Designing a nanobody against a BrnT family toxin

The target is a bacterial BrnT family toxin: MIDWADVRGFDWDEGNSRKSVDKHSVSQAEAEQVSFNQPLLVVADPKHSALDPRYHALGITDDGRRLHVSFTLRAANTLIRVISARDMHRKERAIHDQTSESQT

The starting nanobody, numbered sequentially along its chain: QVKLEESGGGLVQAGRSLRLSCAASEHLDSLFWMGWFRQAPGKERESVAVIFGSSGYTSYADSVKGRFTISRDNAKKTLYLQMNSLKPEDTAVYYCAARRPDLLYERSWGQGTQVTVSS

In silico complex, binder last:
């Protein structure tokens, strides 16, 4: 479970700063916007151990672009390190839409 | 709900600067984030700049990087947006927004302040 009170920002370096722009045309700003807009769904990735946890966020940019952001936490769970950001697939959009209806 | 009240909007010539302020009812460093959003006529509301409550980490929209600076004064419970090198496309109603750390709560919004940039 992520304690959002401890989250202090994002971790960008040469290893991840251009990956999503180059592969999926998603800027750092767009990936960060997912954290600021609603609705936002975050789930743990079941394929990773508790020692290297990974998460998936389904959220929206300011222009309404629906993104899937895979990320981990760094610096004692205080920084979000984006692994990849891309457009949602059809099933992800369906899940995100259902979550919106439930939260409203 | 965090109560938020913006000020500092107005009419300004392109290339000039303007500083927006947002007074908050809570300590800023106890929030997940505070930020500035804007909405131009016929467009959706978009984020402009956001600052994280505990760390002061800042996030900017690509269209404003290098021109706008978000800052805060925690003692005064006030968030600022310094807008330099203004362009006509920056014309919008600017909103202060905040989010508490629990994702179950909705974002809190101010009433907005109009910024108009003339050529």
């Amino acid at each position: 479970m992520i304690d959002w009170a401890d989250v202090r920002g994002f971790d960008w370096d040469e290893g991840n700063s251009r990956k999503s722009v180059d592969k999926h045309s998603v800027s750092q700003a767009e990936a960060e916007q997912v954290s600021f807009n609603q609705p936002l769904l975050v789930v743990a990735d079941p394929k990773h151990s508790a020692l290297d946890p990974r998460y998936h966020a389904l959220g929206i940019t300011d222009d309404g672009r629906r993104l899937h952001v895979s990320f981990t936490l760094r610096a004692a769970n205080t920084l979000i390190r984006v692994i990849s950001a891309r457009d949602m697939h059809r099933k992800e959009r369906a899940i995100h839409d259902q979550t919106s209806e439930s939260q409203t | 709900q965090v109560k938020l009240e913006e000020s500092g909007g107005g009419l300004v010539q392109a290339g000039r600067s303007l500083r927006l302020s947002c007074a908050a009812s809570e300590h800023l460093d106890s929030l997940f984030w505070m930020g500035w959003f804007r909405q131009a006529p016929g467009k959706e509301r978009e984020s402009v700049a956001v600052i994280f409550g505990s760390s002061g980490y800042t996030s900017y929209a690509d269209s404003v990087k290098g021109r706008f600076t978000i800052s805060r004064d925690n003692a005064k419970k006030t968030l600022y947006l310094q807008m330099n090198s203004l362009k006509p496309e920056d014309t919008a109603v600017y909103y202060c927004a905040a989010r508490r750390p629990d994702l179950l709560y909705e974002r809190s919004w101010g009433q907005g302040t109009q910024v108009t940039v003339s050529s």

None of these binders has been made or tested; all structures and effects on binding are computed predictions.

Round 1. Q: What happens with S55G + Y105S? A: The pair is predicted to boost binding greatly and becomes the current lead. In CDR2, Ser55 hydrogen-bonded to the backbone of target Arg8, which Gly55 only grazes. In CDR3, Tyr105 merely brushed target Gln38, whereas Ser105 forms a backbone hydrogen bond with it. Smaller residues may let the loops settle closer, though neither edit is isolated.

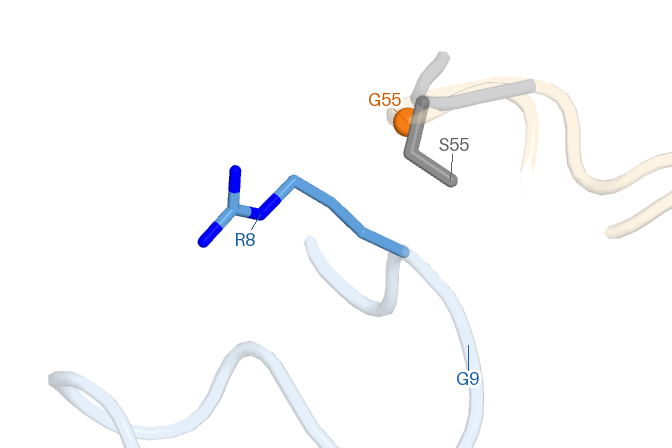
S55G near target Arg8 and Gly9, with the old side chain gray, the new one orange and target residues blue. Each close-up shows one of several predicted models, with close polar atoms joined by dashes; the text follows the consensus of the predictions, so the two can differ.

Round 2. Q: How does S54Y + L103Y + S105L fare? A: It is a far poorer predicted binder and is dropped. Ser54 lay against target Asp6 and Arg8, and Leu103 against target Trp4, Leu40 and Val42. All the replacements are bulkier, so crowding is plausible, but the model finds no reliable pose.

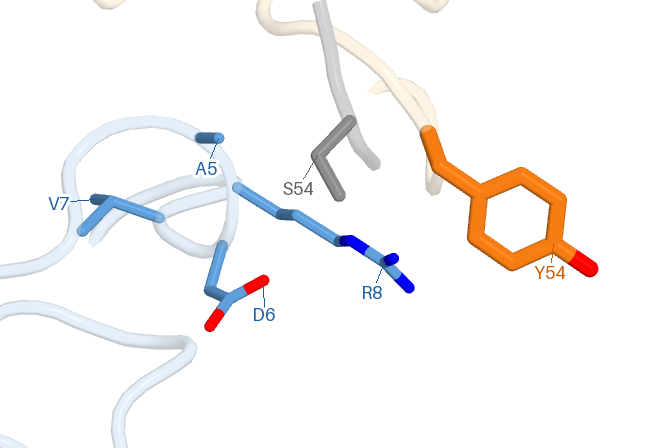
S54Y beside target Ala5 through Arg8.

Round 3. Q: What about F52W + G55S in CDR2? A: These edits are predicted to diminish binding sharply. Phe52 covered target Val7 through Phe10, plus Phe36. With a larger ring there and serine back at 55, the placement becomes uncertain, leaving no new contacts to interpret.

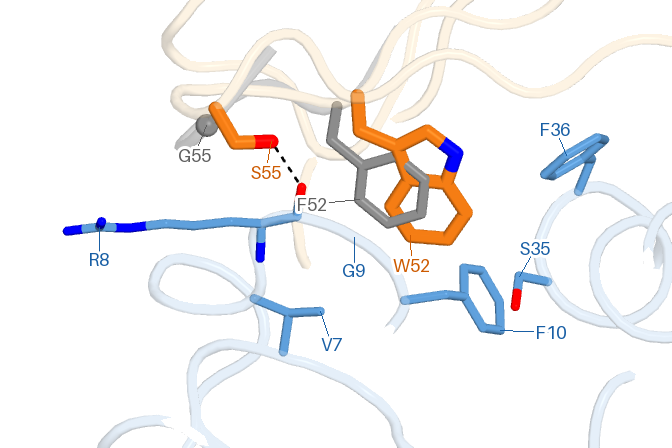
F52W + G55S with target Val7 through Phe10, Ser35 and Phe36.

Round 4. Q: And G55S + L103N? A: Predicted binding falls steeply. Ser55 regains its hydrogen bond to target Arg8, but Asn103 makes no lasting contact where leucine met target Trp4, Leu40 and Val42. A polar amide probably suits that greasy patch poorly, though the serine may also contribute.

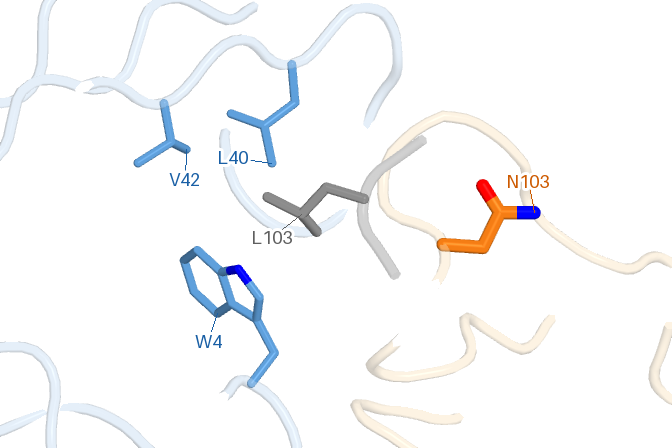
L103N with target Trp4, Leu40 and Val42.

Round 5. Q: What does F32Y do in CDR1? A: This edit alone gives a much poorer predicted binder. Phe32 rested on target Trp4 and Val7, and the variant has no dependable pose. The added hydroxyl may lack room or a polar partner there.

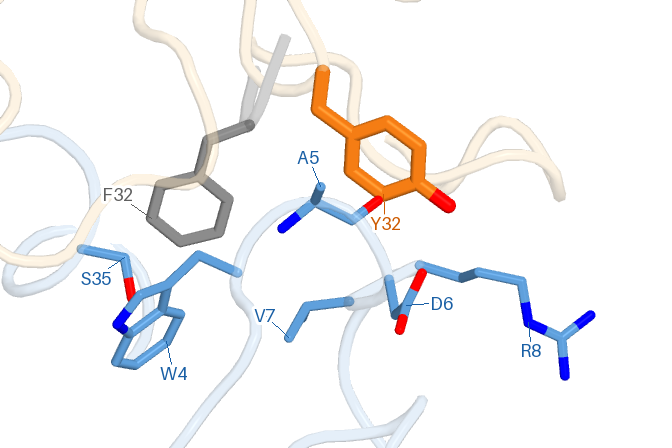
F32Y, laid onto the earlier design's pose, near target Trp4 through Arg8 and Ser35.

Round 6. Q: Where does F52V + S54N lead? A: To a large predicted loss of binding, with no trustworthy pose. Valine may be too short to span the surface Phe52 covered, or asparagine may fit badly beside target Asp6 and Arg8.

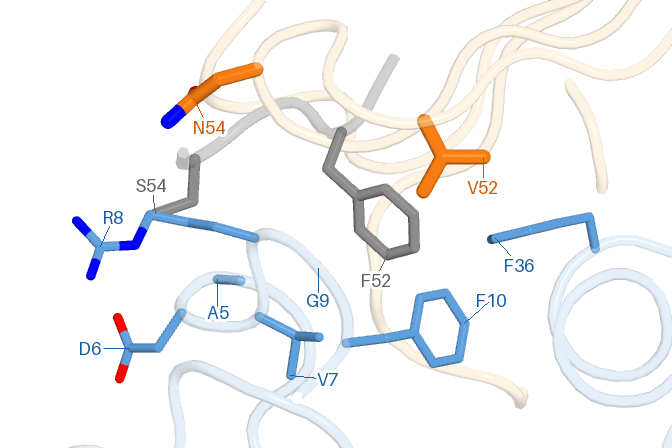
F52V + S54N with target Ala5 through Phe10 and Phe36.

Round 7. Q: What comes of Y57F + S105I? A: The pair is predicted to diminish binding heavily. Phe57 in CDR2 still lies on target Gly9 and Phe10, but without the tyrosine hydroxyl it cannot hydrogen-bond to target Glu32. Ile105 loses the backbone bond to target Gln38. Either loss could matter.

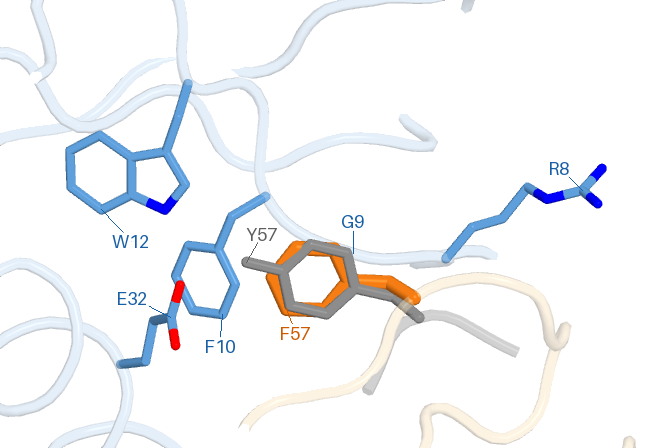
Y57F with target Arg8 through Phe10, Trp12 and Glu32.

Round 8. Q: How about V50I + F52L in CDR2? A: Predicted binding is essentially unchanged, so the current lead stands. Ile50 meets target Phe36 as valine did. Leu52 keeps target Val7, Arg8 and Phe36 but lets go of Gly9 and Phe10, while binder Tyr57 now reaches Phe36. An aromatic ring at 52 seems dispensable, at least alongside Ile50.

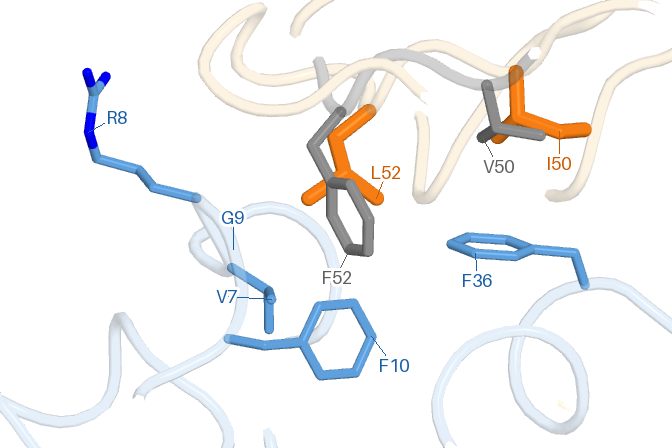
V50I + F52L with target Val7 through Phe10 and Phe36.

Round 9. Q: What follows from S59D + S105E + R107K? A: A far poorer predicted binder, which cannot be placed with confidence. Ser59 in CDR2 hydrogen-bonded to target Glu32, which might repel an aspartate. Ser105 and Arg107 in CDR3 bonded along target Phe36 to Gln38, and lysine offers fewer ways to do so than arginine. The individual effects remain unresolved.

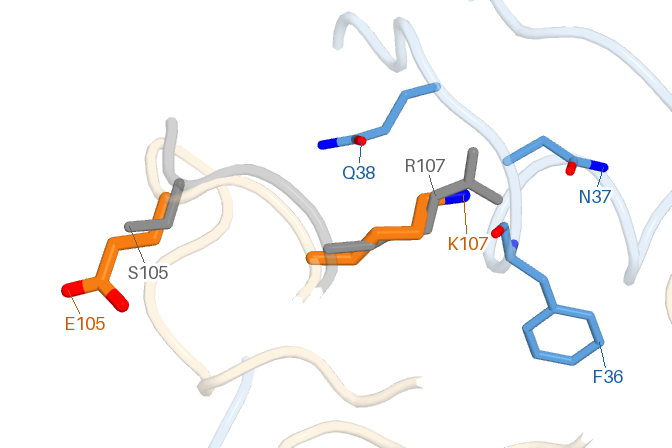
R107K + S105E, laid onto the earlier design's pose, near target Phe36, Asn37 and Gln38.

Round 10. Q: What is the effect of F52Y + L103S + S105T? A: The set is predicted to diminish binding. Tyr52 gains a hydrogen bond to target Ser35 but leaves Val7 and Phe36. Ser103 gives up leucine's hydrophobic contacts, while Thr105 preserves the backbone bond to target Gln38. The new polar contact apparently cannot repay the lost packing.

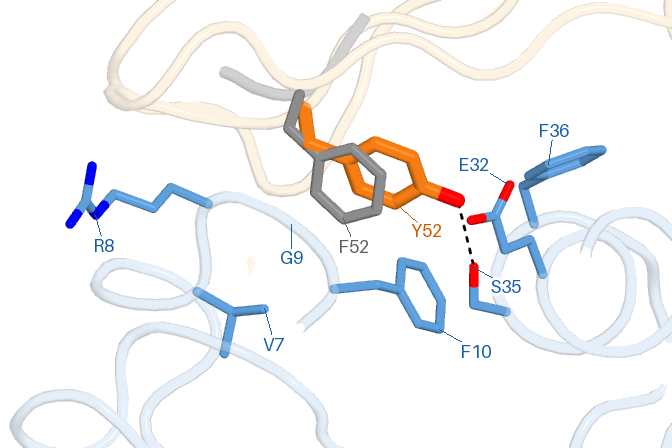
F52Y with target Val7 through Phe10, Glu32, Ser35 and Phe36.

Round 11. Q: And W33Q + S59H + P101A, one edit in each CDR? A: This is a poorer predicted binder too. Binder Gln33 retains the tryptophan's contacts with target Ser35 and Phe36, and Ala101 retains the proline's with target Trp4 and Ala5. His59 trades a hydrogen bond to target Glu32 for one to target Asp62. The contacts point to no clear cause.

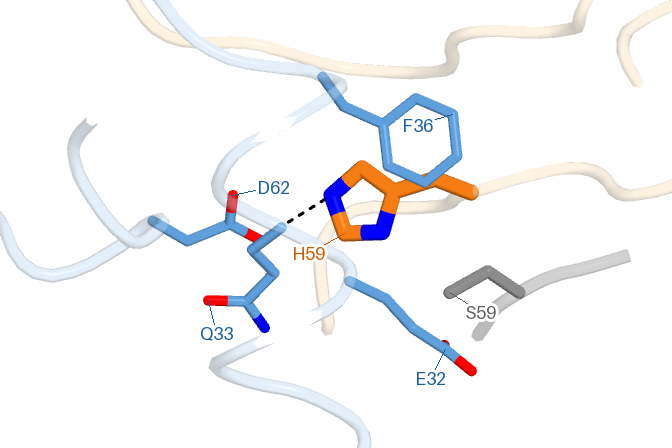
S59H with target Glu32, Gln33, Phe36 and Asp62.

Round 12. Q: How does S54I + P101I turn out? A: Binding is predicted to drop sharply. Ile54 keeps target Arg8 but loses Asp6, and Ile101 keeps target Ala5 but loses Trp4. Binder Ser105 also loses its bond to target Gln38, suggesting that the branched side chains disturb how the loops sit.

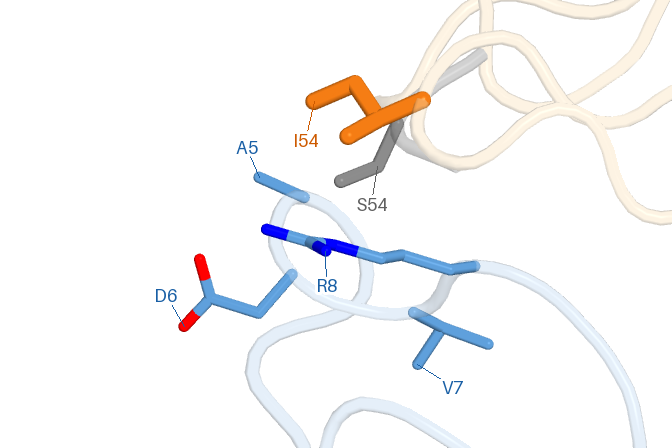
S54I beside target Ala5 through Arg8.

Round 13. Q: What does Y57F + R99S + S105N bring? A: A much poorer predicted binder. Phe57 again lacks the hydrogen bond to target Glu32, and Ser99 in CDR3 loses arginine's contact with target Gln38. Asn105 adds a hydrogen bond to the backbone of target Leu40, but binder Leu103 leaves target Trp4. New contacts evidently need not make up for those displaced.

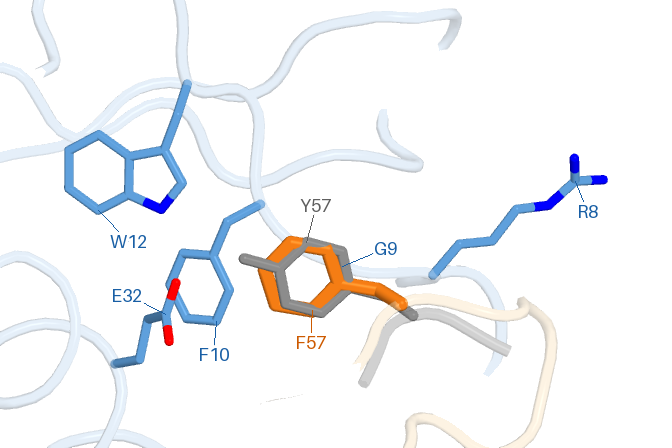
Y57F with target Arg8 through Phe10, Trp12 and Glu32.

Round 14. Q: What happens with S54G + R99K + R100E? A: The combination is predicted to boost binding and becomes the current lead. Gly54 only skims target Ala5, Val7 and Arg8, Lys99 touches target Gln38 more lightly than arginine did, and position 100 has no lasting contact before or after. The contacts do not explain the gain; loop flexibility or reduced positive charge might.

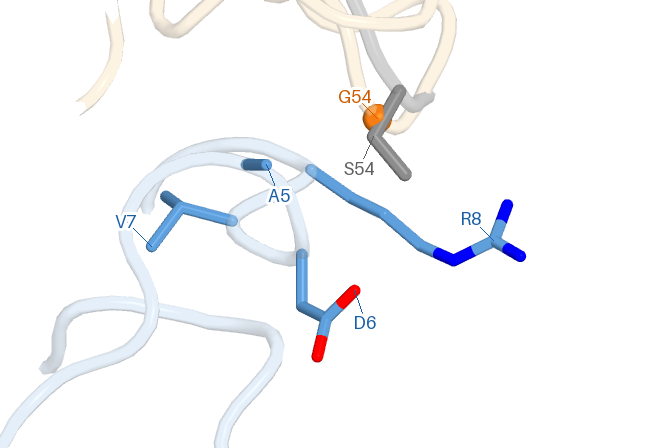
S54G beside target Ala5 through Arg8.

Round 15. Q: What does F52W do by itself? A: It is predicted to diminish binding greatly. Trp52 retains most of the phenylalanine's partners but exchanges target Val7 for Ser35. Since leucine was tolerated alongside Ile50, the larger ring probably fits this site less well.

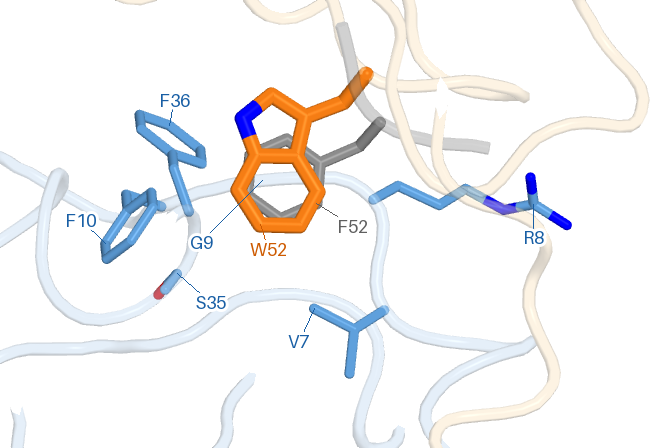
F52W with target Val7 through Phe10, Ser35 and Phe36.

Round 16. Q: And G55L + S105N? A: The result is a far poorer predicted binder. Leu55 presses on target Arg8, but Asn105 loses the backbone bond to target Gln38. Binder Phe52 also slips off target Val7, and Leu103 off target Leu40 and Val42, hinting that added bulk shifts both loops.

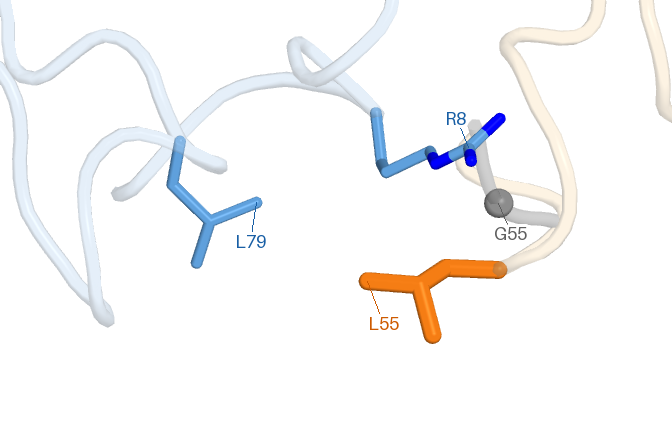
G55L with target Arg8 and Leu79.

Round 17. Q: What about M34L in CDR1? A: It makes a better predicted binder and is kept. Neither residue holds a contact with the target, so the effect is presumably indirect, through the nanobody's own packing. Binder Tyr57 gains target Phe36 and Lys99 settles against target Gln38, while Phe32 leaves target Val7 and the framework releases target Asp62.

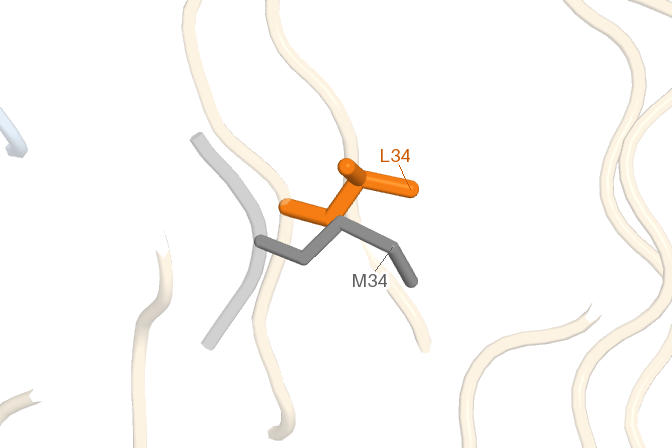
M34L, with no target residue close enough to be drawn.

The best design carries M34L + S54G + S55G + R99K + R100E + Y105S. It has a confidently modelled interface and is a far better predicted binder than the start.

Its sequence: QVKLEESGGGLVQAGRSLRLSCAASEHLDSLFWLGWFRQAPGKERESVAVIFGGGGYTSYADSVKGRFTISRDNAKKTLYLQMNSLKPEDTAVYYCAAKEPDLLSERSWGQGTQVTVSS

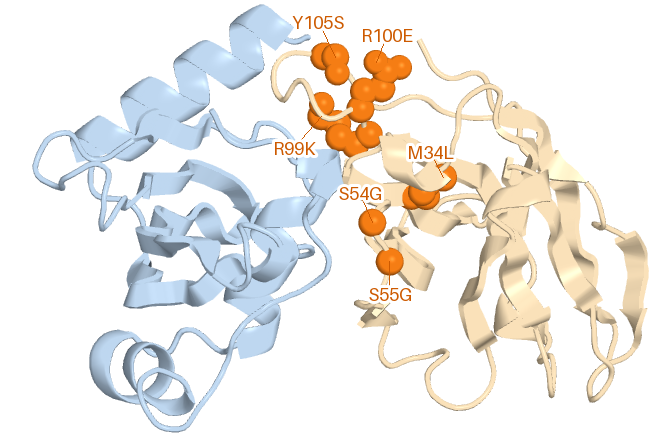
The final complex, with the target pale blue, the binder pale orange and side chains that differ from the start as orange spheres.

What does this target want? The predictions favor close-fitting hydrophobic side chains: binder Phe32 and Leu103 against target Trp4, with Leu103 also covering Leu40 and Val42, and binder Trp33, Val50 and Phe52 around target Phe36. Position 52 prefers phenylalanine, though leucine serves alongside Ile50. For polar contacts, they favor Tyr57 bonding to target Glu32, and Ser105 and Arg107 making backbone bonds to target Gln38, with Lys99 beside it. Glycines at 54 and 55, near target Arg8, and Leu34 away from the interface complete the preferred pattern.

The clearest things to avoid, each tried alone, are tyrosine at 32 and tryptophan at 52. With less certainty, because the edits came in groups, the predictions also disfavor larger residues at 54, 55 and 105, polar residues at 103, and removing the hydroxyl at 57.